The target is a Ferritin/DPS domain-containing protein from Rhodospirillaceae, and the sequence shown may be only one domain of it. Proteins of this family are best known for storing iron and for protecting DNA.

Target sequence: MSKRSNQDVATALGVLLADSYILALKTQNYHWNVVGSDFVQLHQLFGDQYEALSGAVDEVAERIRALGFPAPASFGEFTDRASVKSTAGHPPARDMITALRDDHLTVAKSAYAVIKAAESASDDSSADLATGRVTEHEKAAWMLTALLG

The binder is a minibinder, a single small chain of 65 residues, and it began as follows.

Starting design: MSLKEKIVEELKPIFEKLAEEVVEEYEKKHGKSPDPLTEEGYRARERVNQIKILYRPIKRAILAA

The predicted pose of the binder on its target:
């Protein structure tokens, strides 16, 4: 409805974008570096999750542009906005799984913030996009939890 | 308020009630809120989200008619 309401949606989408991008890179790191007896399953799962996150990054960025705002697109901007922490290294496989699970839940919270802003702005398209992101992040968290047995 | 807008306003609480019933049924069976880290909890939360997504295009279709 208002220009300020659309700005609030774009700001919330910017946090979701930053989180999604950082998580995509973390997932790709673990896809490249995982070792152990579960290598084949984890290599494939992390690869699949990375690909899904890469698609989500583009979709979220394009939604920000559709609202008429620039999309943040530098490592500095992502680090400043994200709730997901960018970390170096490749811990043991079970710690990779735990870290990604927790990160997906963190990003789901960022997607909920988009839903809240979008509903206040009567922005059905952003609300629908973010609702789908919540479902996908919770699915990823559930699958990662299942690996921990 | 137009007839179309009145219809949409009447539908909104019905969809909210459907979503609430999914959560209430889950809580009755499991004694706690749906936990997305479990299969049944995730599926309940997914169903709630599907109901929310379903309402929005129905709203738009009615208002555009």
């Amino acid at each position: 409805m208002s220009k300020r309401s659309n700005q609030d949606v774009a700001t919330a989408l910017g946090v979701l974008l930053a989180d999604s991008y950082i998580l995509a890179l973390k997932t790709q790191n673990y896809h490249w570096n995982v070792v152990g007896s579960d290598f084949v399953q984890l290599h494939q799962l992390f690869g699949d999750q990375y690909e899904a996150l890469s698609g989500a990054v583009d979709e979220v960025a394009e939604r920000i542009r559709a609202l008429g705002f620039p999309a943040p697109a530098s490592f500095g901007e992502f680090t400043d906005r994200a709730s997901v922490k960018s970390t170096a290294g490749h811990p043991p496989a079970r710690d990779m799984i735990t870290a990604l699970r927790d990160d997906h839940l963190t990003v789901a919270k960022s997607a909920y913030a988009v839903i809240k802003a979008a509903e206040s702005a009567s922005d059905d398209s952003s609300a629908d996009l973010a609702t789908g992101r919540v479902t996908e992040h919770e699915k990823a968290a559930w699958m990662l939890t299942a690996l921990l047995g | 308020m137009s007839l179309k807008e009145k219809i949409v306003e009447e539908l909104k609480p019905i969809f909210e009630k459907l979503a609430e019933e999914v959560v209430e049924e889950y809580e009755k069976k499991h004694g706690k809120s749906p936990d997305p880290l479990t299969e049944e909890g995730y599926r309940a939360r997914e169903r709630v989200n599907q109901i929310k997504i379903l309402y929005r295009p129905i709203k738009r279709a009615i208002l555009a008619a």

The structures and every effect on binding described here were computed by a model, and none was measured in an experiment.

In the predicted complex, the starting design laid one loop and its second helix against a helical surface of the target. The contact had three regions. At one end, the binder's loop residue Leu37 sat among the target's Arg101, Leu105, Ala141 and Thr145, next to the binder's Pro36, which touched the target's Glu138. In the middle, the binder's Tyr42 lay against the target's Thr135, Glu138, Lys139 and Trp142, while the binder's Arg45 formed a salt bridge with Glu138 and a hydrogen bond to Tyr112 of the target. The binder's Glu39 touched Trp142, its Glu46 and Asn49 reached Thr135, and Asn49 and Ile53 rested on Thr131. At the far end, the target presented a cluster of acids, Glu119, Asp124 and Asp128, and the binder answered with Arg56, Lys59 and Arg60. This design was the first reference.

### Candidate 1: valine in place of Arg60

Grafting valine in place of Arg60 onto the reference was predicted to leave its grip on the target about unchanged. Arg60 of the binder had formed a salt bridge with the target's Asp124, and the uncharged Val60 made only marginal contact with that acid. The loss may have mattered little because the binder's Arg56 and Lys59 also paired with Asp124. The reference kept Arg60.

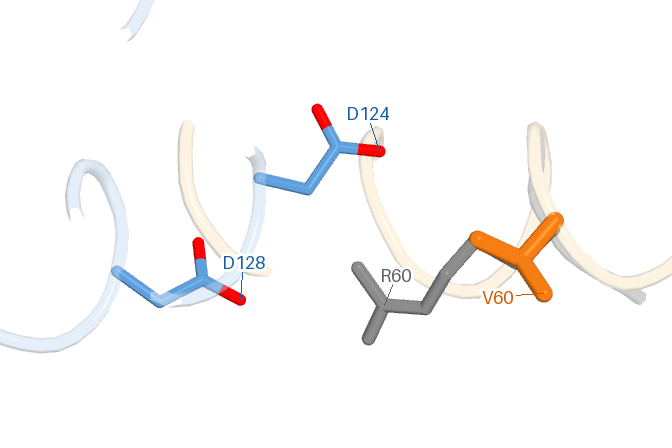
Valine in place of Arg60, with the old side chain in gray, the new one in orange, and the target's Asp124 and Asp128 in blue. Throughout, dashed lines are the polar contacts of just the one model drawn; the text goes by what most predictions agree on, which may be fewer bonds.

### Candidate 2: valine in place of Thr38

For binding to the target, valine in place of Thr38 was predicted to be neutral, or nearly so. Residue 38 lies in the binder's loop, at the margin of the interface, and both threonine and valine only grazed the target's Trp142. Elsewhere, the binder's Arg56 gained a hydrogen bond to Thr131 and its Glu46 lost contact with Thr135. A position so lightly engaged probably has little influence when the two side chains are similar in size. Thr38 stayed.

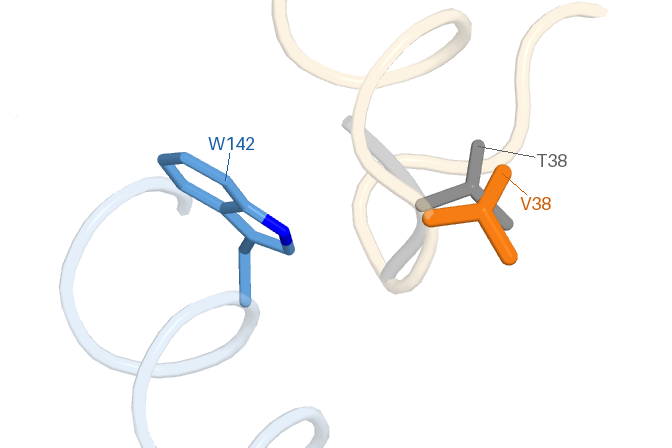
Valine in place of Thr38, shown beside the target's Trp142.

### Candidate 3: aspartate in place of Arg56

Put simply, aspartate in place of Arg56 was predicted to make this binder stick to the target more tightly, and it became part of the reference. The contacts do not explain this. Arg56 had formed salt bridges with the target's Glu119 and Asp128 and lain against Asp124 and Ala127. Asp56 placed a negative charge close to Asp124 and Asp128, where repulsion would be expected, and the binder's Arg60 also lost its salt bridge with Asp124. The prediction therefore ran against simple charge matching, and no reason for it can be read from the interface.

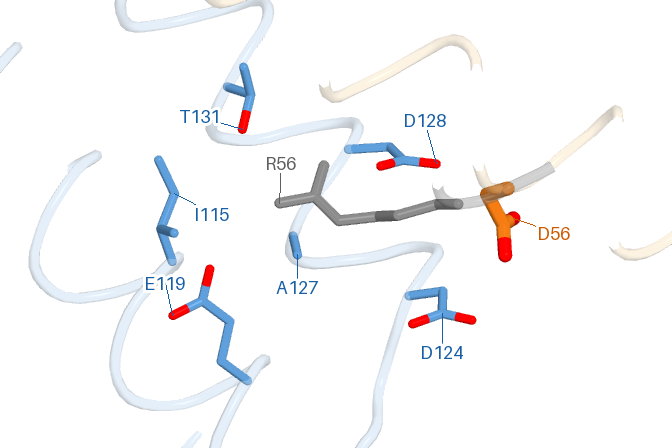
Aspartate in place of Arg56, with the surrounding target residues, among them Glu119, Asp124 and Asp128.

### Candidate 4: aspartate in place of Tyr42

The predicted grip of the variant with aspartate in place of Tyr42 was far looser than before. In the reference, the ring of Tyr42 covered the target's Thr135, Glu138, Lys139 and Trp142, near the center of the interface. With Asp42, the model could no longer place the binder reliably, so no new contacts can be described. The likely reason is that a small, charged side chain cannot replace an aromatic ring against Trp142. Tyr42 was retained.

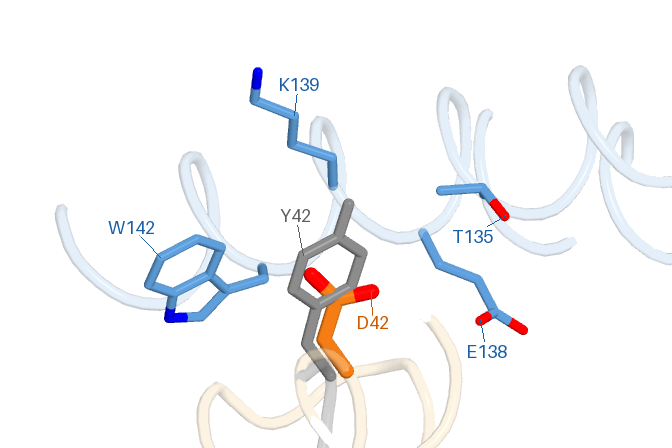
Aspartate in place of Tyr42, laid onto the earlier design's pose, with the target's Thr135, Glu138, Lys139 and Trp142.

### Candidate 5: phenylalanine in place of Ile53

The substitution of phenylalanine for Ile53 was predicted to reduce affinity for the target by a large margin. Ile53, on the binder's second helix, had rested against the target's Asp128 and Thr131. The model gave no dependable position for the Phe53 variant. Both side chains are hydrophobic, so size is the more probable difficulty: the bulkier ring may not have fitted in the space that isoleucine occupied. The reference kept Ile53.

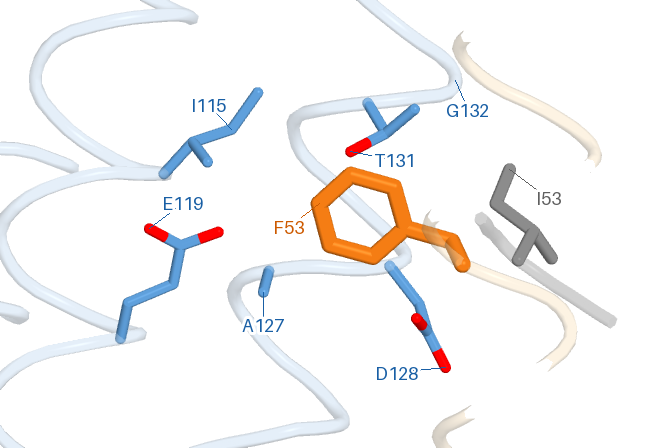
Phenylalanine in place of Ile53, with nearby target residues including Asp128 and Thr131.

### Candidate 6: phenylalanine in place of Tyr42

The variant with phenylalanine in place of Tyr42 was predicted to bind the target better, and Phe42 joined Asp56 in the reference. The substitution removed only a hydroxyl group. Phe42 touched the same target residues as Tyr42 had: Thr135, Glu138, Lys139 and Trp142. The tyrosine had shown no hydrogen bond to the target, so the gain may reflect the removal of a polar group that had no partner there.

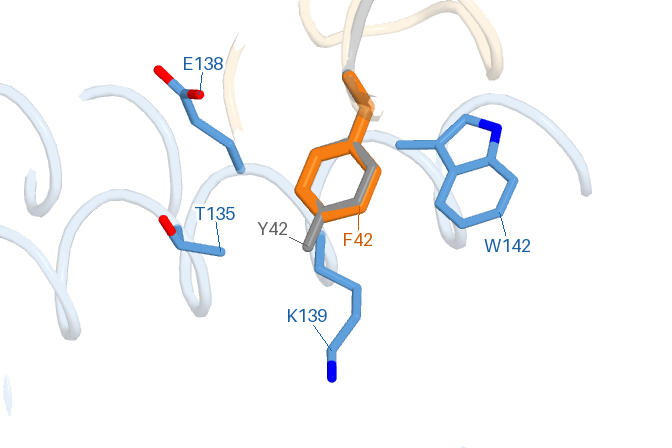
Phenylalanine in place of Tyr42, with the target's Thr135, Glu138, Lys139 and Trp142.

### Candidate 7: lysine in place of Gln50, leucine in place of Ile53 and arginine in place of Asp56

Grafting these three substitutions onto the reference was predicted to leave its grip on the target about unchanged. Residue 50 had no steady contact with the target as either glutamine or lysine. Leu53 touched Asp128 and Thr131, just as Ile53 had. Arg56 restored the salt bridges with the target's Glu119 and Asp128 and added a hydrogen bond to Thr131, while the binder's Arg60 regained its pairing with Asp124 and reached Asp128 as well. These extra contacts brought no predicted gain, and since the changes came together, any opposing effects cannot be separated. None was carried forward.

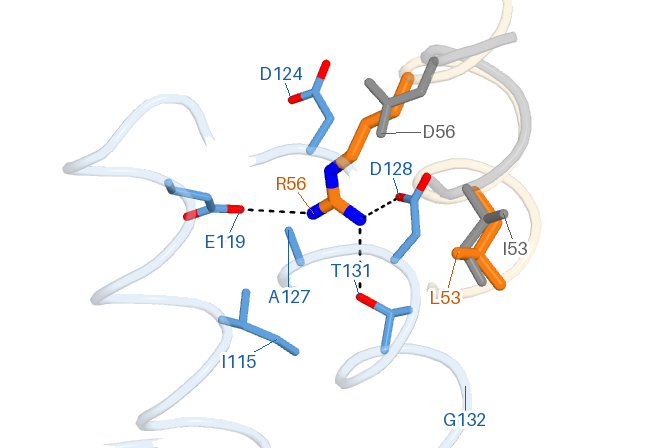
Arginine in place of Asp56 and leucine in place of Ile53, with nearby target residues including Glu119, Asp124, Asp128 and Thr131.

### Candidate 8: tryptophan in place of Glu46, lysine in place of Asp56 and proline in place of Lys59

For binding to the target, this trio was predicted to be strongly detrimental. Glu46 had touched the target's Thr135, Asp56 had sat near Asp124 and Asp128, and Lys59 had formed a salt bridge with Asp124. The model found no trustworthy placement for the variant. Proline often disturbs a helix, and Pro59 also removed a positive charge facing the acids, so it may have contributed. The three changes were never separated, however, and the blame cannot be assigned. The reference stood.

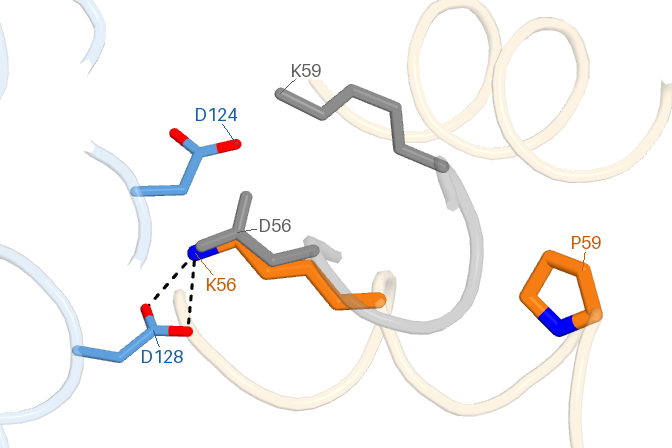
Lysine in place of Asp56 and proline in place of Lys59, with the target's Asp124 and Asp128.

### Candidate 9: arginine in place of Glu46

Put simply, arginine in place of Glu46 was predicted to make this binder stick to the target about as before. The substitution reversed the charge, yet Glu46 and Arg46 both rested against the target's Thr135. Because threonine is uncharged, the sign of the charge probably counts for little at this contact. Glu46 stayed in the reference.

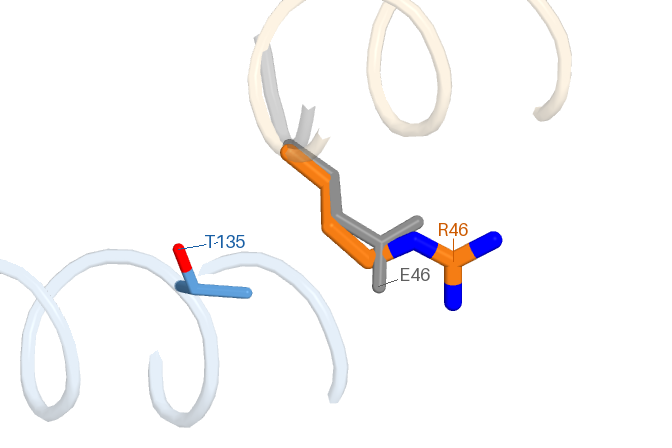
Arginine in place of Glu46, with the target's Thr135.

### Candidate 10: tyrosine in place of Arg43

The predicted grip of the variant with tyrosine in place of Arg43 was looser than before. Arg43 had made only slight contact with the target's Trp142, whereas Tyr43 lay firmly against it. Two aromatic side chains in contact would ordinarily look favorable, so the interface does not account for the decline. Arg43 was kept.

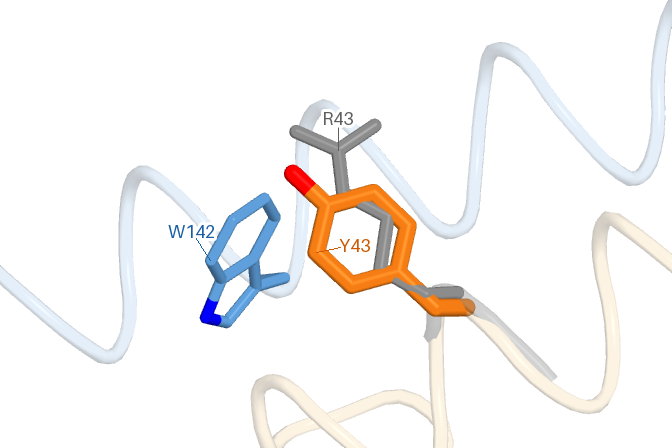
Tyrosine in place of Arg43, with the target's Trp142.

### Candidate 11: leucine in place of Arg43, phenylalanine in place of Asn49 and histidine in place of Lys59

This triple substitution was predicted to reduce affinity for the target severely. Arg43 had only brushed Trp142, but Asn49 had touched the target's Thr131 and formed a hydrogen bond to Thr135, and Lys59 had paired with Asp124. The model could not position the variant with confidence. Phenylalanine cannot make the hydrogen bond that asparagine's side chain can, which may be part of the cause, though the three changes were not tested apart. None was adopted.

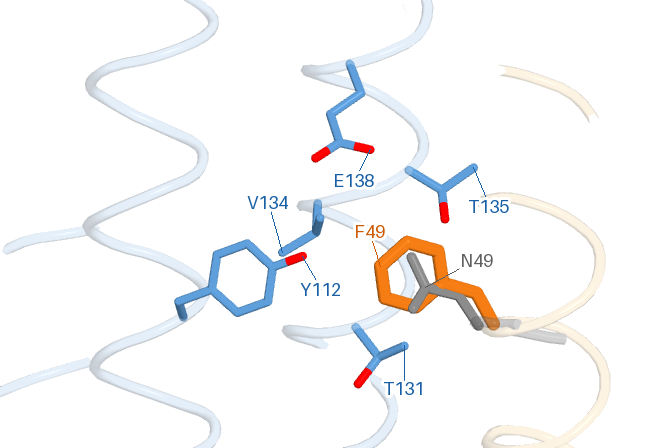
Phenylalanine in place of Asn49, laid onto the earlier design's pose, with nearby target residues including Thr131 and Thr135.

### Candidate 12: leucine in place of Ile53, arginine in place of Asp56 and alanine in place of Pro57

The variant carrying these three substitutions was predicted to bind the target far better, and all three entered the reference alongside Phe42. Leu53 kept the contacts with Asp128 and Thr131. Arg56 again formed salt bridges with the target's Glu119 and Asp128 and a hydrogen bond to Thr131, and the binder's Arg60 now paired with Asp128. Residue 57 had no steady contact with the target before or after. Candidate 7 had carried the same changes at 53 and 56, with Lys50 and without Ala57, and showed no gain. The difference therefore lies in Ala57, in the absence of Lys50, or in both. Alanine suits a helix better than proline does, so Ala57 may have helped indirectly.

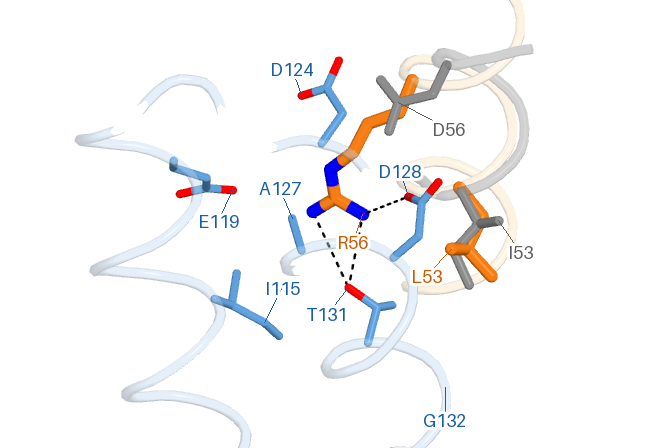
Arginine in place of Asp56 and leucine in place of Ile53, with nearby target residues including Glu119, Asp128 and Thr131.

### Candidate 13: tyrosine in place of Thr38, glycine in place of Glu39 and tyrosine in place of Arg45

Grafting these three substitutions onto the reference was predicted to loosen its grip on the target greatly. Tyr38 gained contact with the target's Thr145, but Gly39 hardly reached Trp142, where Glu39 had rested. Tyr45 lost the salt bridge with Glu138 and the hydrogen bond to Tyr112 that Arg45 had supplied, and the binder's Glu46 drew away from Thr135. Losing the charge pair with Glu138 probably hurt, although the shares of the three changes remain unknown. The reference was unchanged.

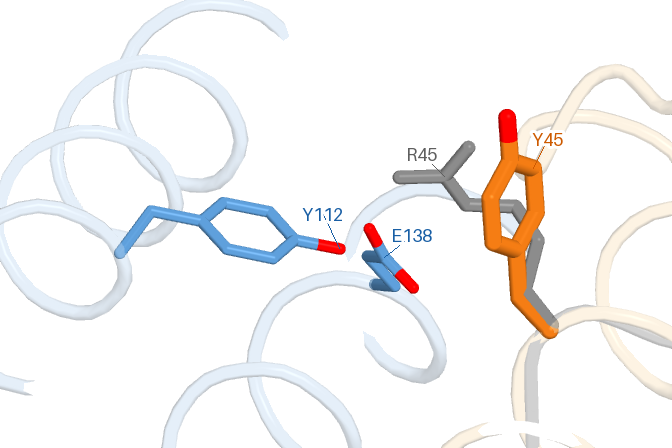
Tyrosine in place of Arg45, with the target's Tyr112 and Glu138.

### Candidate 14: tryptophan in place of Pro36

For binding to the target, tryptophan in place of Pro36 was predicted to be highly detrimental. Pro36 had touched only Glu138 of the target, and Trp36 added contacts with Leu105 and Ala141. Meanwhile, the neighboring Leu37 of the binder lost its contacts with Arg101, Leu105 and Ala141. The large ring apparently took space that Leu37 had used, a poor exchange. Pro36 remained.

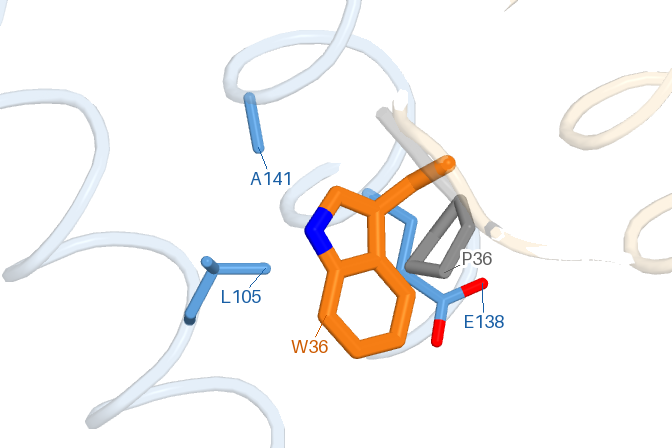
Tryptophan in place of Pro36, with the target's Leu105, Glu138 and Ala141.

### Candidate 15: isoleucine in place of Leu53

Put simply, isoleucine in place of Leu53 was predicted to make this binder stick to the target about as before. Both side chains rested against the target's Asp128 and Thr131, and the binder's Arg60 gained a salt bridge with Asp124. Leucine and isoleucine are equal in size and both hydrophobic, which probably explains their equivalence. Leu53 stayed.

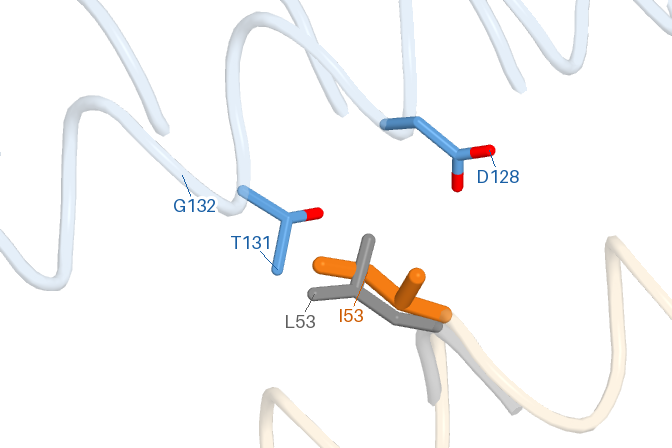
Isoleucine in place of Leu53, with the target's Asp128, Thr131 and Gly132.

### Candidate 16: valine in place of Leu37

The predicted grip of the variant with valine in place of Leu37 was neither appreciably tighter nor looser than before. The smaller Val37 lost contact with the target's Arg101 but still touched Leu105, Ala141 and Thr145. Keeping a hydrophobic side chain among those residues was probably enough. The reference retained Leu37.

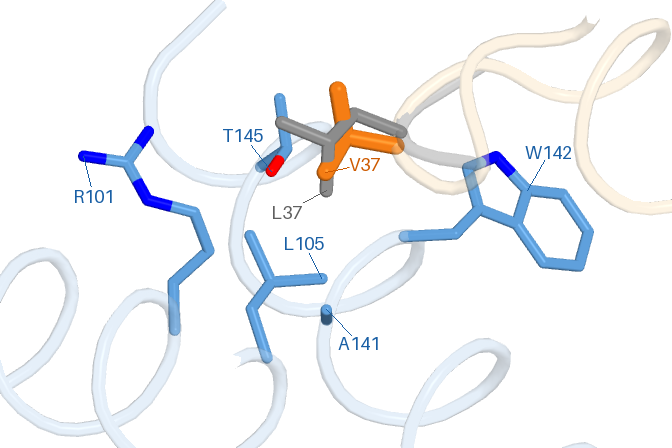
Valine in place of Leu37, with nearby target residues including Arg101, Leu105, Ala141 and Thr145.

### The final design

The best design overall was therefore the one established by candidate 12. It differed from the start by Phe42, Leu53 and Ala57; residue 56 had passed through aspartate and returned to arginine. It was predicted to bind far better than the starting design, through an interface the model placed with confidence.

Final design: MSLKEKIVEELKPIFEKLAEEVVEEYEKKHGKSPDPLTEEGFRARERVNQIKLLYRAIKRAILAA

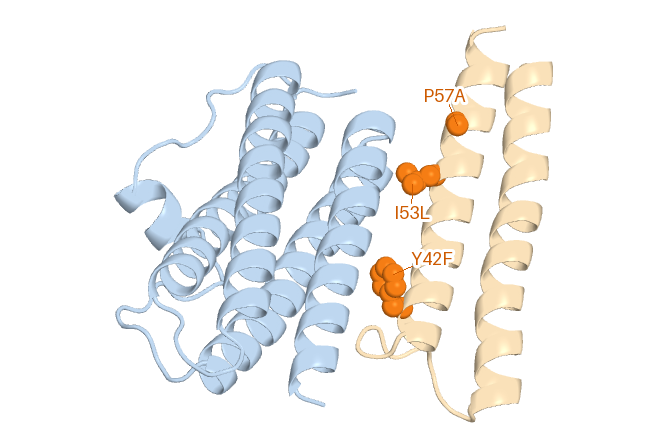
The whole final complex, with the target in pale blue, the binder in pale orange, and the side chains that differ from the start as orange spheres.

### What this target wants from a binder

The predictions favor an aromatic, uncharged side chain at binder position 42, against the target's Thr135, Glu138, Lys139 and Trp142. Phenylalanine was preferred to tyrosine, and aspartate was very poorly tolerated. Position 53, facing Asp128 and Thr131, favors a medium-sized aliphatic residue: leucine and isoleucine served equally, while phenylalanine did not. In the loop, position 37 favors a hydrophobic residue, either leucine or valine, and position 36 is best left as proline, since tryptophan there disturbed its neighbor.

Charge calls for more caution. Arg45 pairs with the target's Glu138 and is worth keeping, though it was replaced only alongside other residues. The same doubt applies to Asn49, which bonds to Thr135, and to Lys59, which faces Asp124; both were lost only in combinations that fared badly. Positive charge near Glu119, Asp124 and Asp128 looks sensible, yet Asp56 once improved the prediction and Arg60 could be replaced at little cost, so no single charge there appears decisive.

Positions 38 and 46 tolerated the single changes tried, valine and arginine respectively. At position 43, arginine is the safer choice, since tyrosine weakened the prediction despite its added contact with Trp142. Finally, residues that do not touch the target still deserve attention: Ala57 arrived with the largest predicted gain, although its own share was never isolated.